# Editing a minibinder against a gammaproteobacterial carrier domain

Target, a carrier domain-containing protein from Gammaproteobacteria: MSFERIIKEQIDELTDFDINKLVSDTLIEDIGLASLDFLSIQVNIKRELNIDVDLNALTEVQPRTYGDLLQFFREKYGDCAVSGRP

Starting binder, 91 residues: SREARRRRRKLARWRELVREFKNDDELRSLIEYVRRVIPQLRGKIAEIREEEAASGPSAESEARARFYILELEEAYDFIDMLRAILRERSQ

Co-folded model of the target and the binder:
Amino acid sequence: MSFERIIKEQIDELTDFDINKLVSDTLIEDIGLASLDFLSIQVNIKRELNIDVDLNALTEVQPRTYGDLLQFFREKYGDCAVSGRP
Amino acid sequence: SREARRRRRKLARWRELVREFKNDDELRSLIEYVRRVIPQLRGKIAEIREEEAASGPSAESEARARFYILELEEAYDFIDMLRAILRERSQ
Repeated sequence: MSFERIIKEQIDELTDFDINKLVSDTLIEDIGLASLDFLSIQVNIKRELNIDVDLNALTEVQPRTYGDLLQFFREKYGDCAVSGRP
Repeated sequence: SREARRRRRKLARWRELVREFKNDDELRSLIEYVRRVIPQLRGKIAEIREEEAASGPSAESEARARFYILELEEAYDFIDMLRAILRERSQ
């Protein structure tokens, strides 16, 4: 999914984490992604995908892992790109 | 300090981005986001301090705490910036 590429690029730009070691169980805390770094992610997803990411909804979910984060985007925004499929 | 200069540059970049494409409703939503993040950051710092009280501080625990303390300072600076932008737009 295009949102995963954008998120990986942002992690690579914003943190010192080795993106080649990202797996679903990787803790967001271990990545070193700051809470406000999600603003940069929101901006870049809007620019590339024209999707308005709801950061308050993201905060309510409180993802712990990289997989949790990707699931949030897939559930909230992935279905918009695949009209007519559940 | 070097940390202070980096934080100031980070805030300046955020201010420019927010001014360009965030309407007032979006700014209010960002304020709500930051207001929810602040107690989470305080909770994380408290957890680290509790671990240190039980097991003694370590280089790792000090680095973790420093990270969240700096995030908390950034959050306060950011919310002040958002409020200032909203006041400016109301004039």

The site centers on a target helix carrying Ser35, Leu36, Leu39 and Val43. The target's acidic Glu29 and Asp30 and a loop containing Ala34 precede it, and a patch formed by Leu55, Asn56 and Thr59 lies nearby. Three binder helices meet this surface.

However plausible they look, all structures and binding effects here are computed, not measured. Each variant is built on the baseline, meaning the best design so far, and compared with it.

## Around target Ser35 and Leu36

E71Q may make the binder more potent than the starting design, according to the prediction. On the binder's third helix, Glu71 packs against target Ala34 and hydrogen-bonds to the Ser35 backbone. Gln71 keeps both contacts and adds another hydrogen bond to Ser35. An amide can donate as well as accept, and shedding a negative charge probably suits this acidic surface. E71Q enters the baseline.

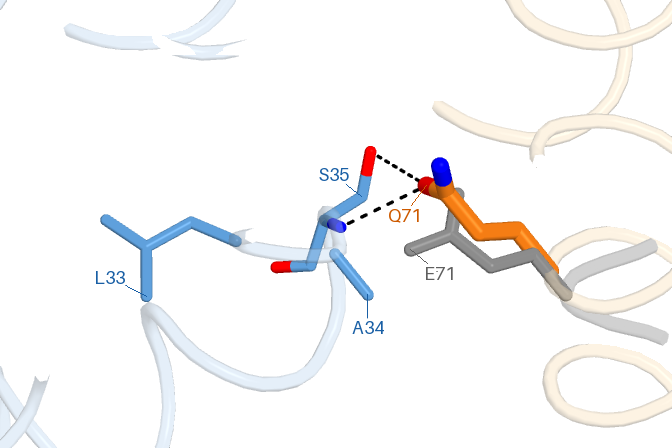
E71Q beside target Leu33, Ala34 and Ser35, with the old side chain gray, the new one orange and target residues blue. The close-ups each come from a single predicted structure, whose polar contacts are dashed; the text follows the consensus of the predictions, so the two can differ.

What Y33L+Q71N does to predicted binding is reduce it. On the binder's second helix, Leu33 still touches target Leu39 and Thr59 and picks up Asn56, but loses the tyrosine's Leu55 contact and its hydrogen bond to the Ser35 backbone. The shorter Asn71 keeps only target Ala34. Both positions let go of Ser35, so either edit could be responsible.

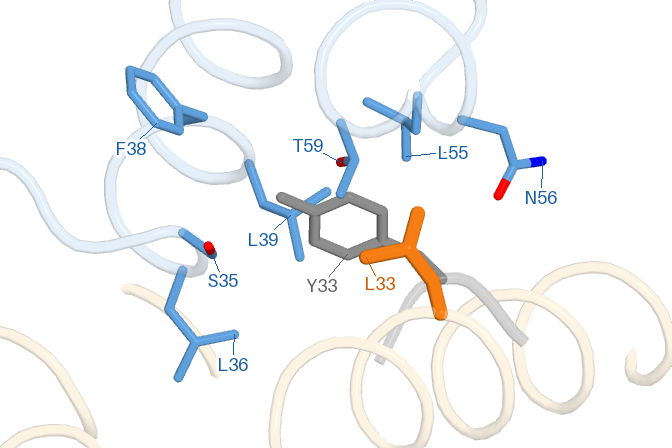
Y33L with target Ser35, Leu39, Leu55, Asn56 and Thr59.

Consider Y33F, which tends to leave modelled binding alone. Phe33 cannot hydrogen-bond to target Ser35, but still rests on Leu39, Leu55 and Thr59. The ring seems to matter more than the hydroxyl. The baseline keeps tyrosine.

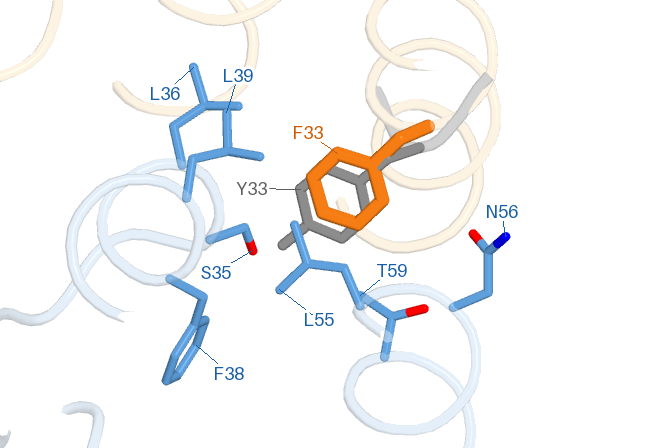
Y33F with target Ser35, Leu39, Leu55 and Thr59.

With W14L+E60R, the binder likely ranks far above the baseline. On its first helix, Leu14 contacts target Leu36 and Leu39, where the baseline's Trp14 reaches only Leu36. Binder position 60 has no steady contact before or after, though the charge reversal may suit an acidic partner. Elsewhere, binder Lys22 gains a hydrogen bond to target Gln42, and binder Arg36 and Gln40 engage target Thr59. Both edits carry forward, sharing the credit.

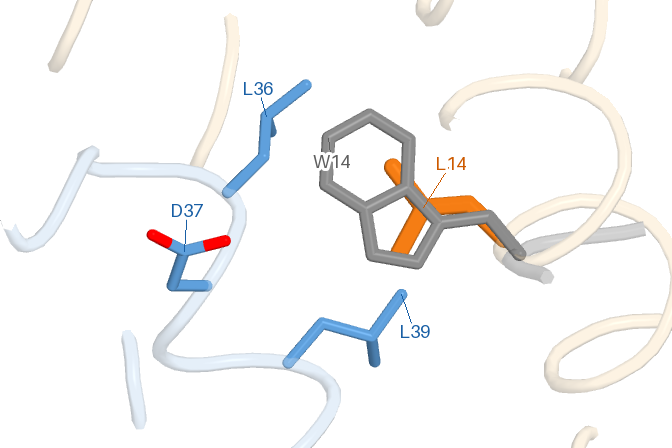
W14L beside target Leu36, Asp37 and Leu39.

Status of Y33F on this new baseline: predicted affinity retained. The binder's ring stays on target Leu55 and Thr59 while the Ser35 hydrogen bond and Asn56 contact disappear. Again the hydroxyl looks dispensable, and the edit is not adopted.

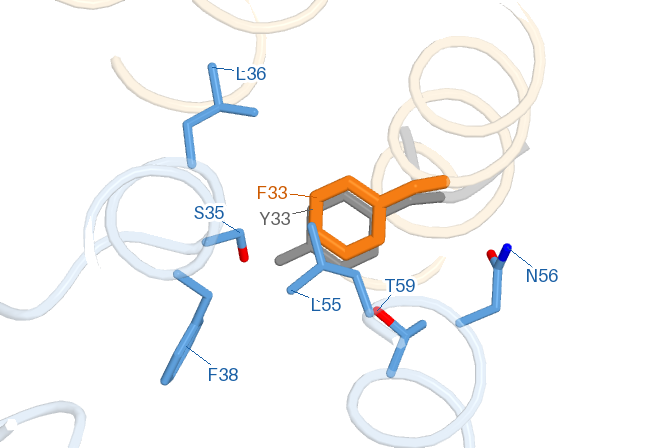
Y33F on the updated baseline, with target Ser35, Leu55, Asn56 and Thr59.

## Along the central target helix and its flanks

K22S+Y68N is expected to leave the binder far less potent. Lys22, in a binder loop, hydrogen-bonds to target Gln42, while binder Tyr68 both packs on and hydrogen-bonds to target Glu29. Neither replacement holds a steady contact, probably because both are too short. Two separate attachments vanish together, so their individual costs are unknown.

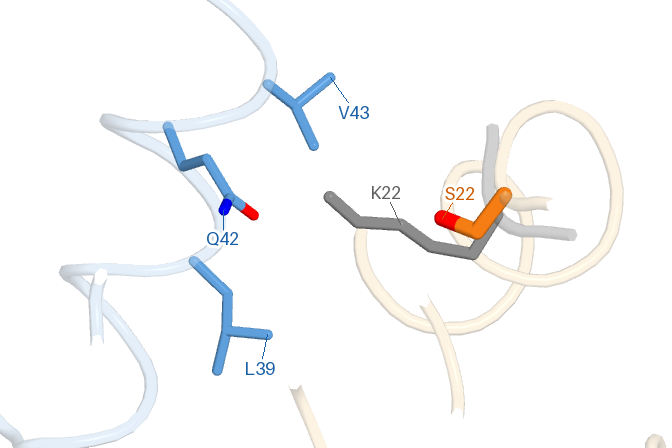
K22S near target Leu39, Gln42 and Val43.

What E74L does to computed binding is reduce it sharply. Binder Glu74 only grazes target Ala34 and Leu36, and Leu74 only grazes Leu36, which hardly explains the loss. The effect may be indirect: binder Leu14 loses target Leu39 and binder Lys22 loses target Gln42, although other contacts form along the first helix.

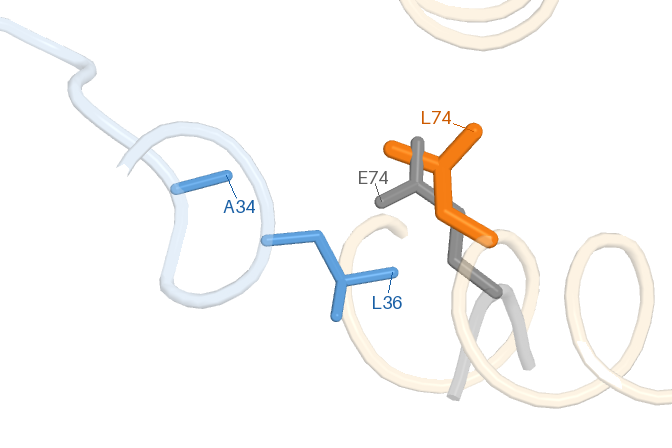
E74L beside target Ala34 and Leu36.

Consider Y33S, which worsens predicted binding greatly. Ser33 hydrogen-bonds to target Asn56 but gives up the ring's packing and the bond to Ser35. Neighboring binder residues Arg36, Val37 and Gln40 also lose contacts, suggesting that the ring helps seat this whole stretch of helix.

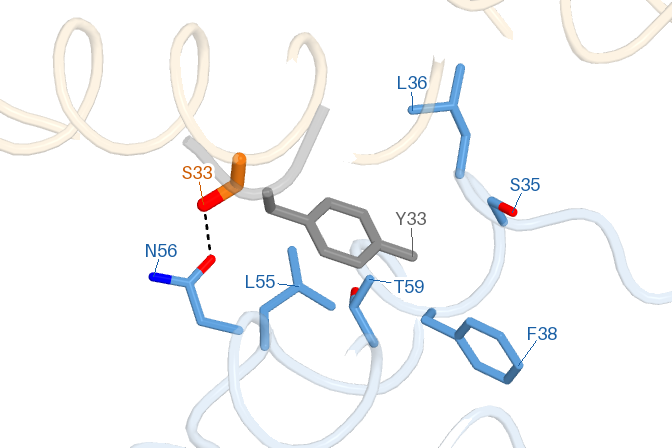
Y33S with target Ser35, Leu55, Asn56 and Thr59.

With K22W+Q71S, the binder likely falls far below the baseline. Trp22 trades the hydrogen bond to target Gln42 for packing on Val43 and Lys46. Ser71 loses both bonds to target Ser35 and scarcely reaches Ala34, and binder Tyr33 loses its Ser35 bond too. The new packing apparently cannot compensate, though the edits are not tested separately.

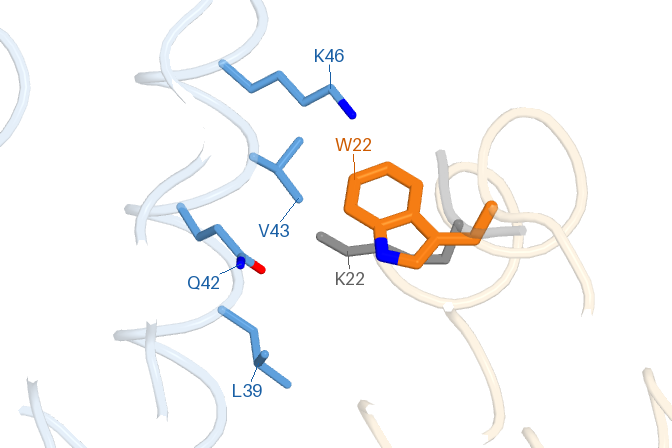
K22W with target Leu39, Gln42, Val43 and Lys46.

## The binder's second and third helices

Status of I79R: predicted affinity improved over the baseline. Neither isoleucine nor arginine at this third-helix position touches the target steadily, so contacts don't explain the gain. Extra positive charge may help at a distance, or the binder's own helices may settle differently. I79R joins the baseline.

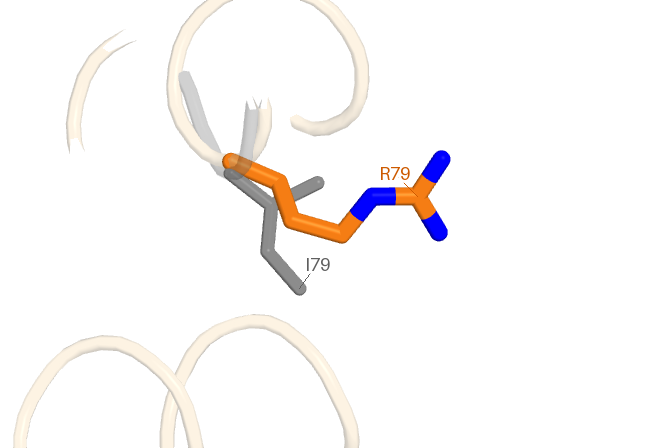
I79R, with no target residue close enough to be drawn.

Y33F+P39E may render the binder less potent in the model. Phe33 keeps target Leu55 and Thr59 but loses Ser35 and Asn56, and binder Gln71 drops one bond to Ser35. Binder position 39 makes no steady contact either way. Since Y33F alone is neutral on earlier baselines, suspicion falls on P39E or the combination, perhaps through added negative charge or altered helix shape.

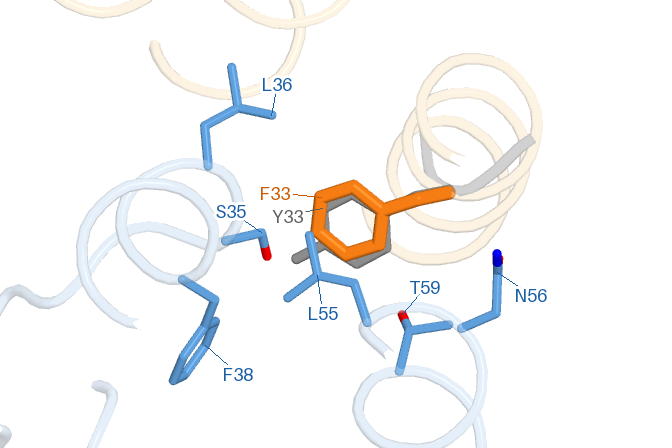
Y33F with target Ser35, Leu55, Asn56 and Thr59.

What F78V does to expected binding is cut it severely. Binder Phe78 spans target Leu36 and Leu39, whereas the smaller valine reaches only Leu36. Binder Leu14 also loses its contact with that leucine. This hydrophobic cluster probably needs the ring's bulk, and new salt bridges from the binder's first helix do not rescue it.

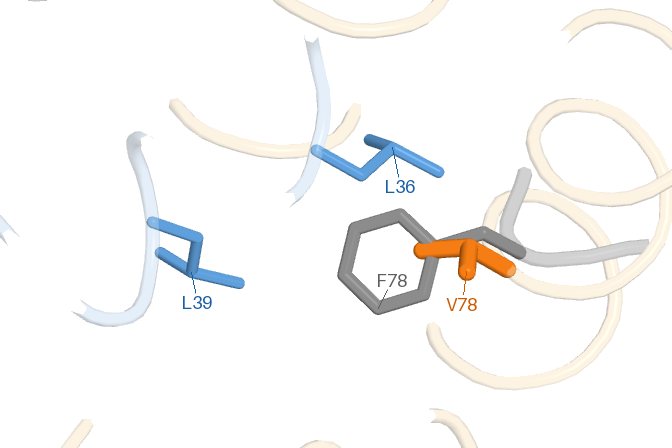
F78V against target Leu36 and Leu39.

Consider V37N, which tends to weaken modelled binding. Binder Val37 packs on target Ser35; asparagine instead hydrogen-bonds to Thr59, and binder Gln71 loses one bond to Ser35. A compact nonpolar neighbor seems to serve that serine better.

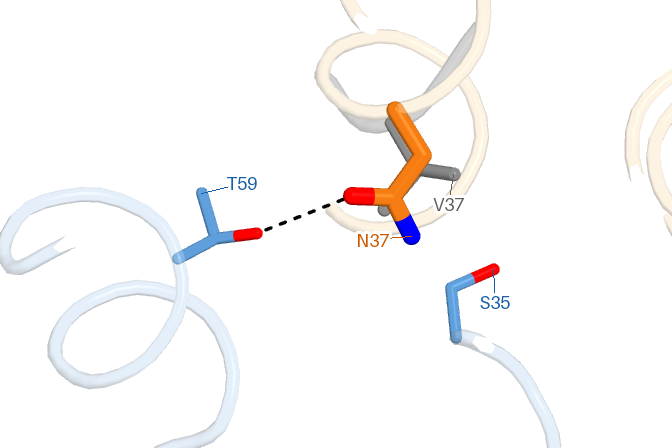
V37N with target Ser35 and Thr59.

With E47G, the binder likely ranks alongside the baseline. Position 47, on its second helix, has no steady target contact with either residue. Removing a negative charge is evidently not always a gain, and the baseline keeps Glu47.

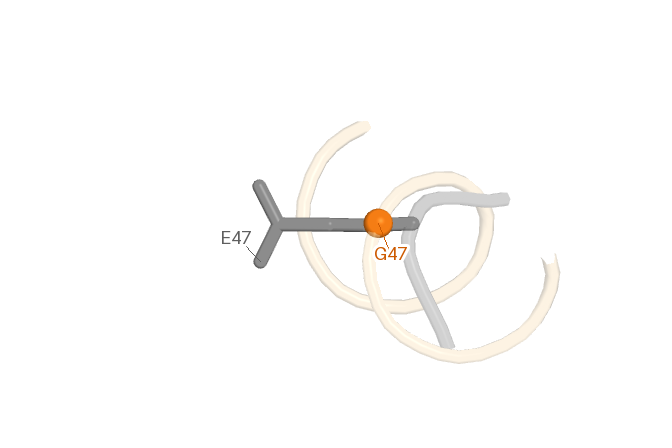
E47G, with no target residue near enough to be drawn.

## Facing target Glu29, Val43 and Thr59

Status of Y68R: predicted affinity diminished. Arg68 forms a salt bridge with target Glu29, replacing the tyrosine's hydrogen bond and packing. Complementary charge sounds attractive, but an exposed ion pair competes with water and may be worth less than a ring lying against the glutamate.

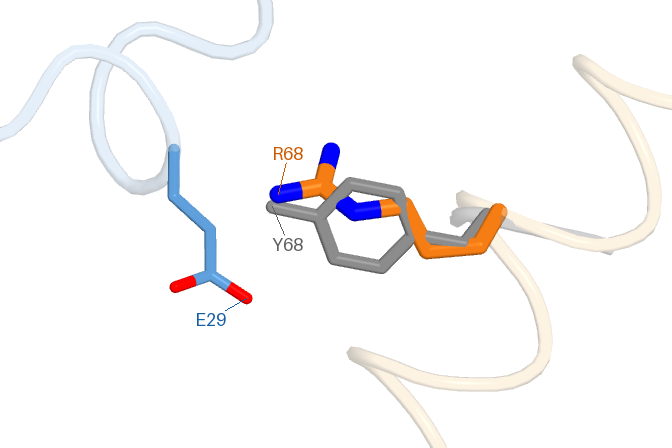
Y68R beside target Glu29.

Y68F is predicted to leave the binder about as potent as the baseline. Phe68 loses the hydrogen bond to target Glu29 but retains the packing, which supports the idea that the ring does the work. Tyrosine stays.

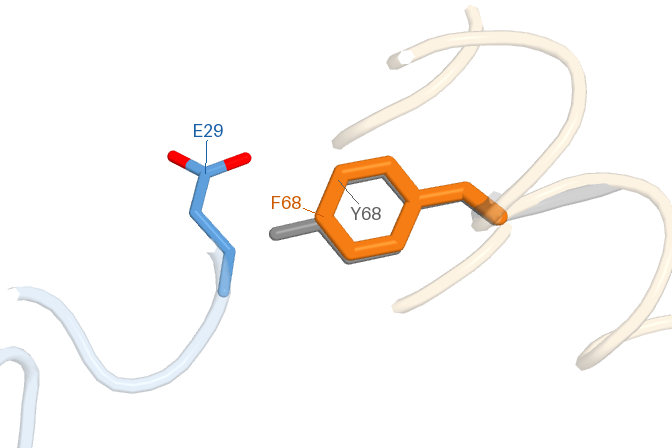
Y68F beside target Glu29.

What F21M does to computed binding is lower it. Phe21, on the binder's first helix, rests on target Val43, while methionine finds no steady contact. A flexible chain may cover this spot less reliably than a rigid ring, despite being hydrophobic too.

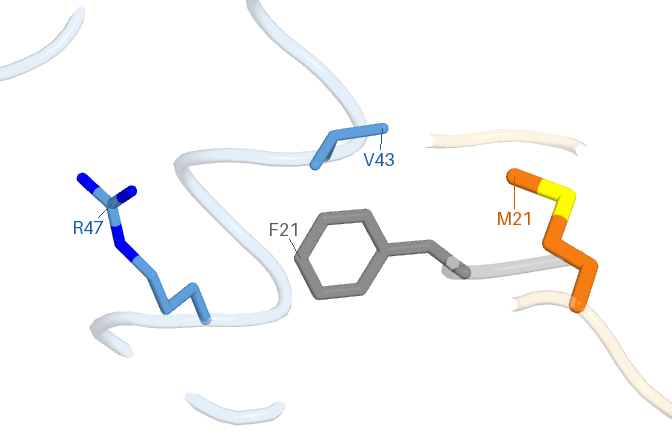
F21M near target Val43 and Arg47.

Consider Y33N, which makes predicted binding much worse. Asn33 hydrogen-bonds to target Asn56, Thr59 and the Leu55 backbone, yet loses all the tyrosine's packing and its bond to Ser35. Binder Ser29 and Gln40 lose hydrogen bonds as well. As with serine, polar contacts appear to be a poor substitute for aromatic surface.

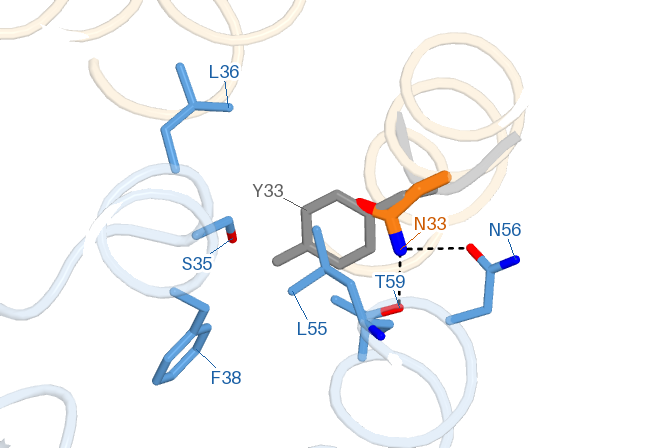
Y33N with target Ser35, Leu55, Asn56 and Thr59.

With R64M, the binder likely ranks below the baseline. Met64 still packs on target Glu29 but cannot form the arginine's salt bridge, and binder Tyr68 stops packing there too. The glutamate seems to favor a division of labor, with charge from binder position 64 and a ring from 68.

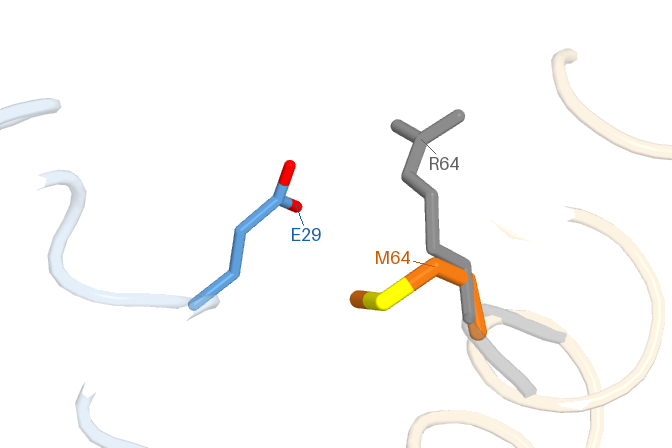
R64M beside target Glu29.

## What this target wants

The best design overall carries W14L+E60R+E71Q+I79R and is predicted to bind far better than the start.

Final binder: SREARRRRRKLARLRELVREFKNDDELRSLIEYVRRVIPQLRGKIAEIREEEAASGPSARSEARARFYILQLEEAYDFRDMLRAILRERSQ

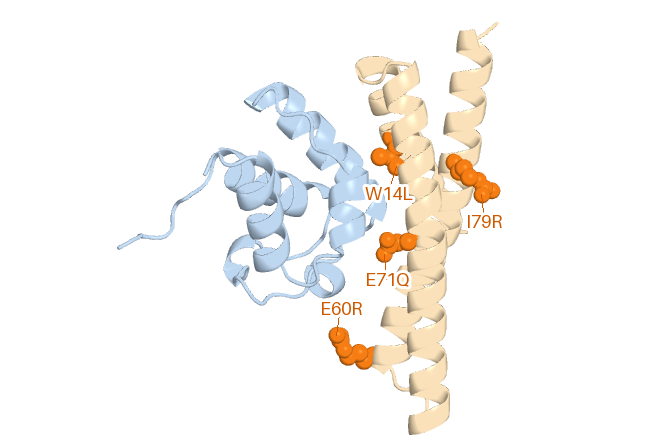
The final complex, with the target pale blue, the binder pale orange and side chains that differ from the start as orange spheres.

The predictions favor hydrophobic cover for the central target helix: binder Phe78 and Leu14 over target Leu36 and Leu39, and binder Phe21 on target Val43. Binder position 33 needs an aromatic ring against target Leu55 and Thr59, and position 68 needs one against target Glu29. Tyrosine and phenylalanine fare about equally at each.

At target Ser35, the models prefer hydrogen bonds from binder Gln71 and nonpolar packing from binder Val37. Target Glu29 favors the positive charge of binder Arg64. In the final model, binder Arg60 also forms salt bridges with target Glu29 and Asp30, although its benefit is never separated from that of Leu14. Binder Arg79 helps without an evident contact, and binder Lys22 is worth keeping for its bond to target Gln42, though it is only changed in paired edits.

The predictions argue against shrinking the interface rings, exchanging their packing for hydrogen bonds or salt bridges, and replacing binder Glu74 with leucine, however little that glutamate appears to touch.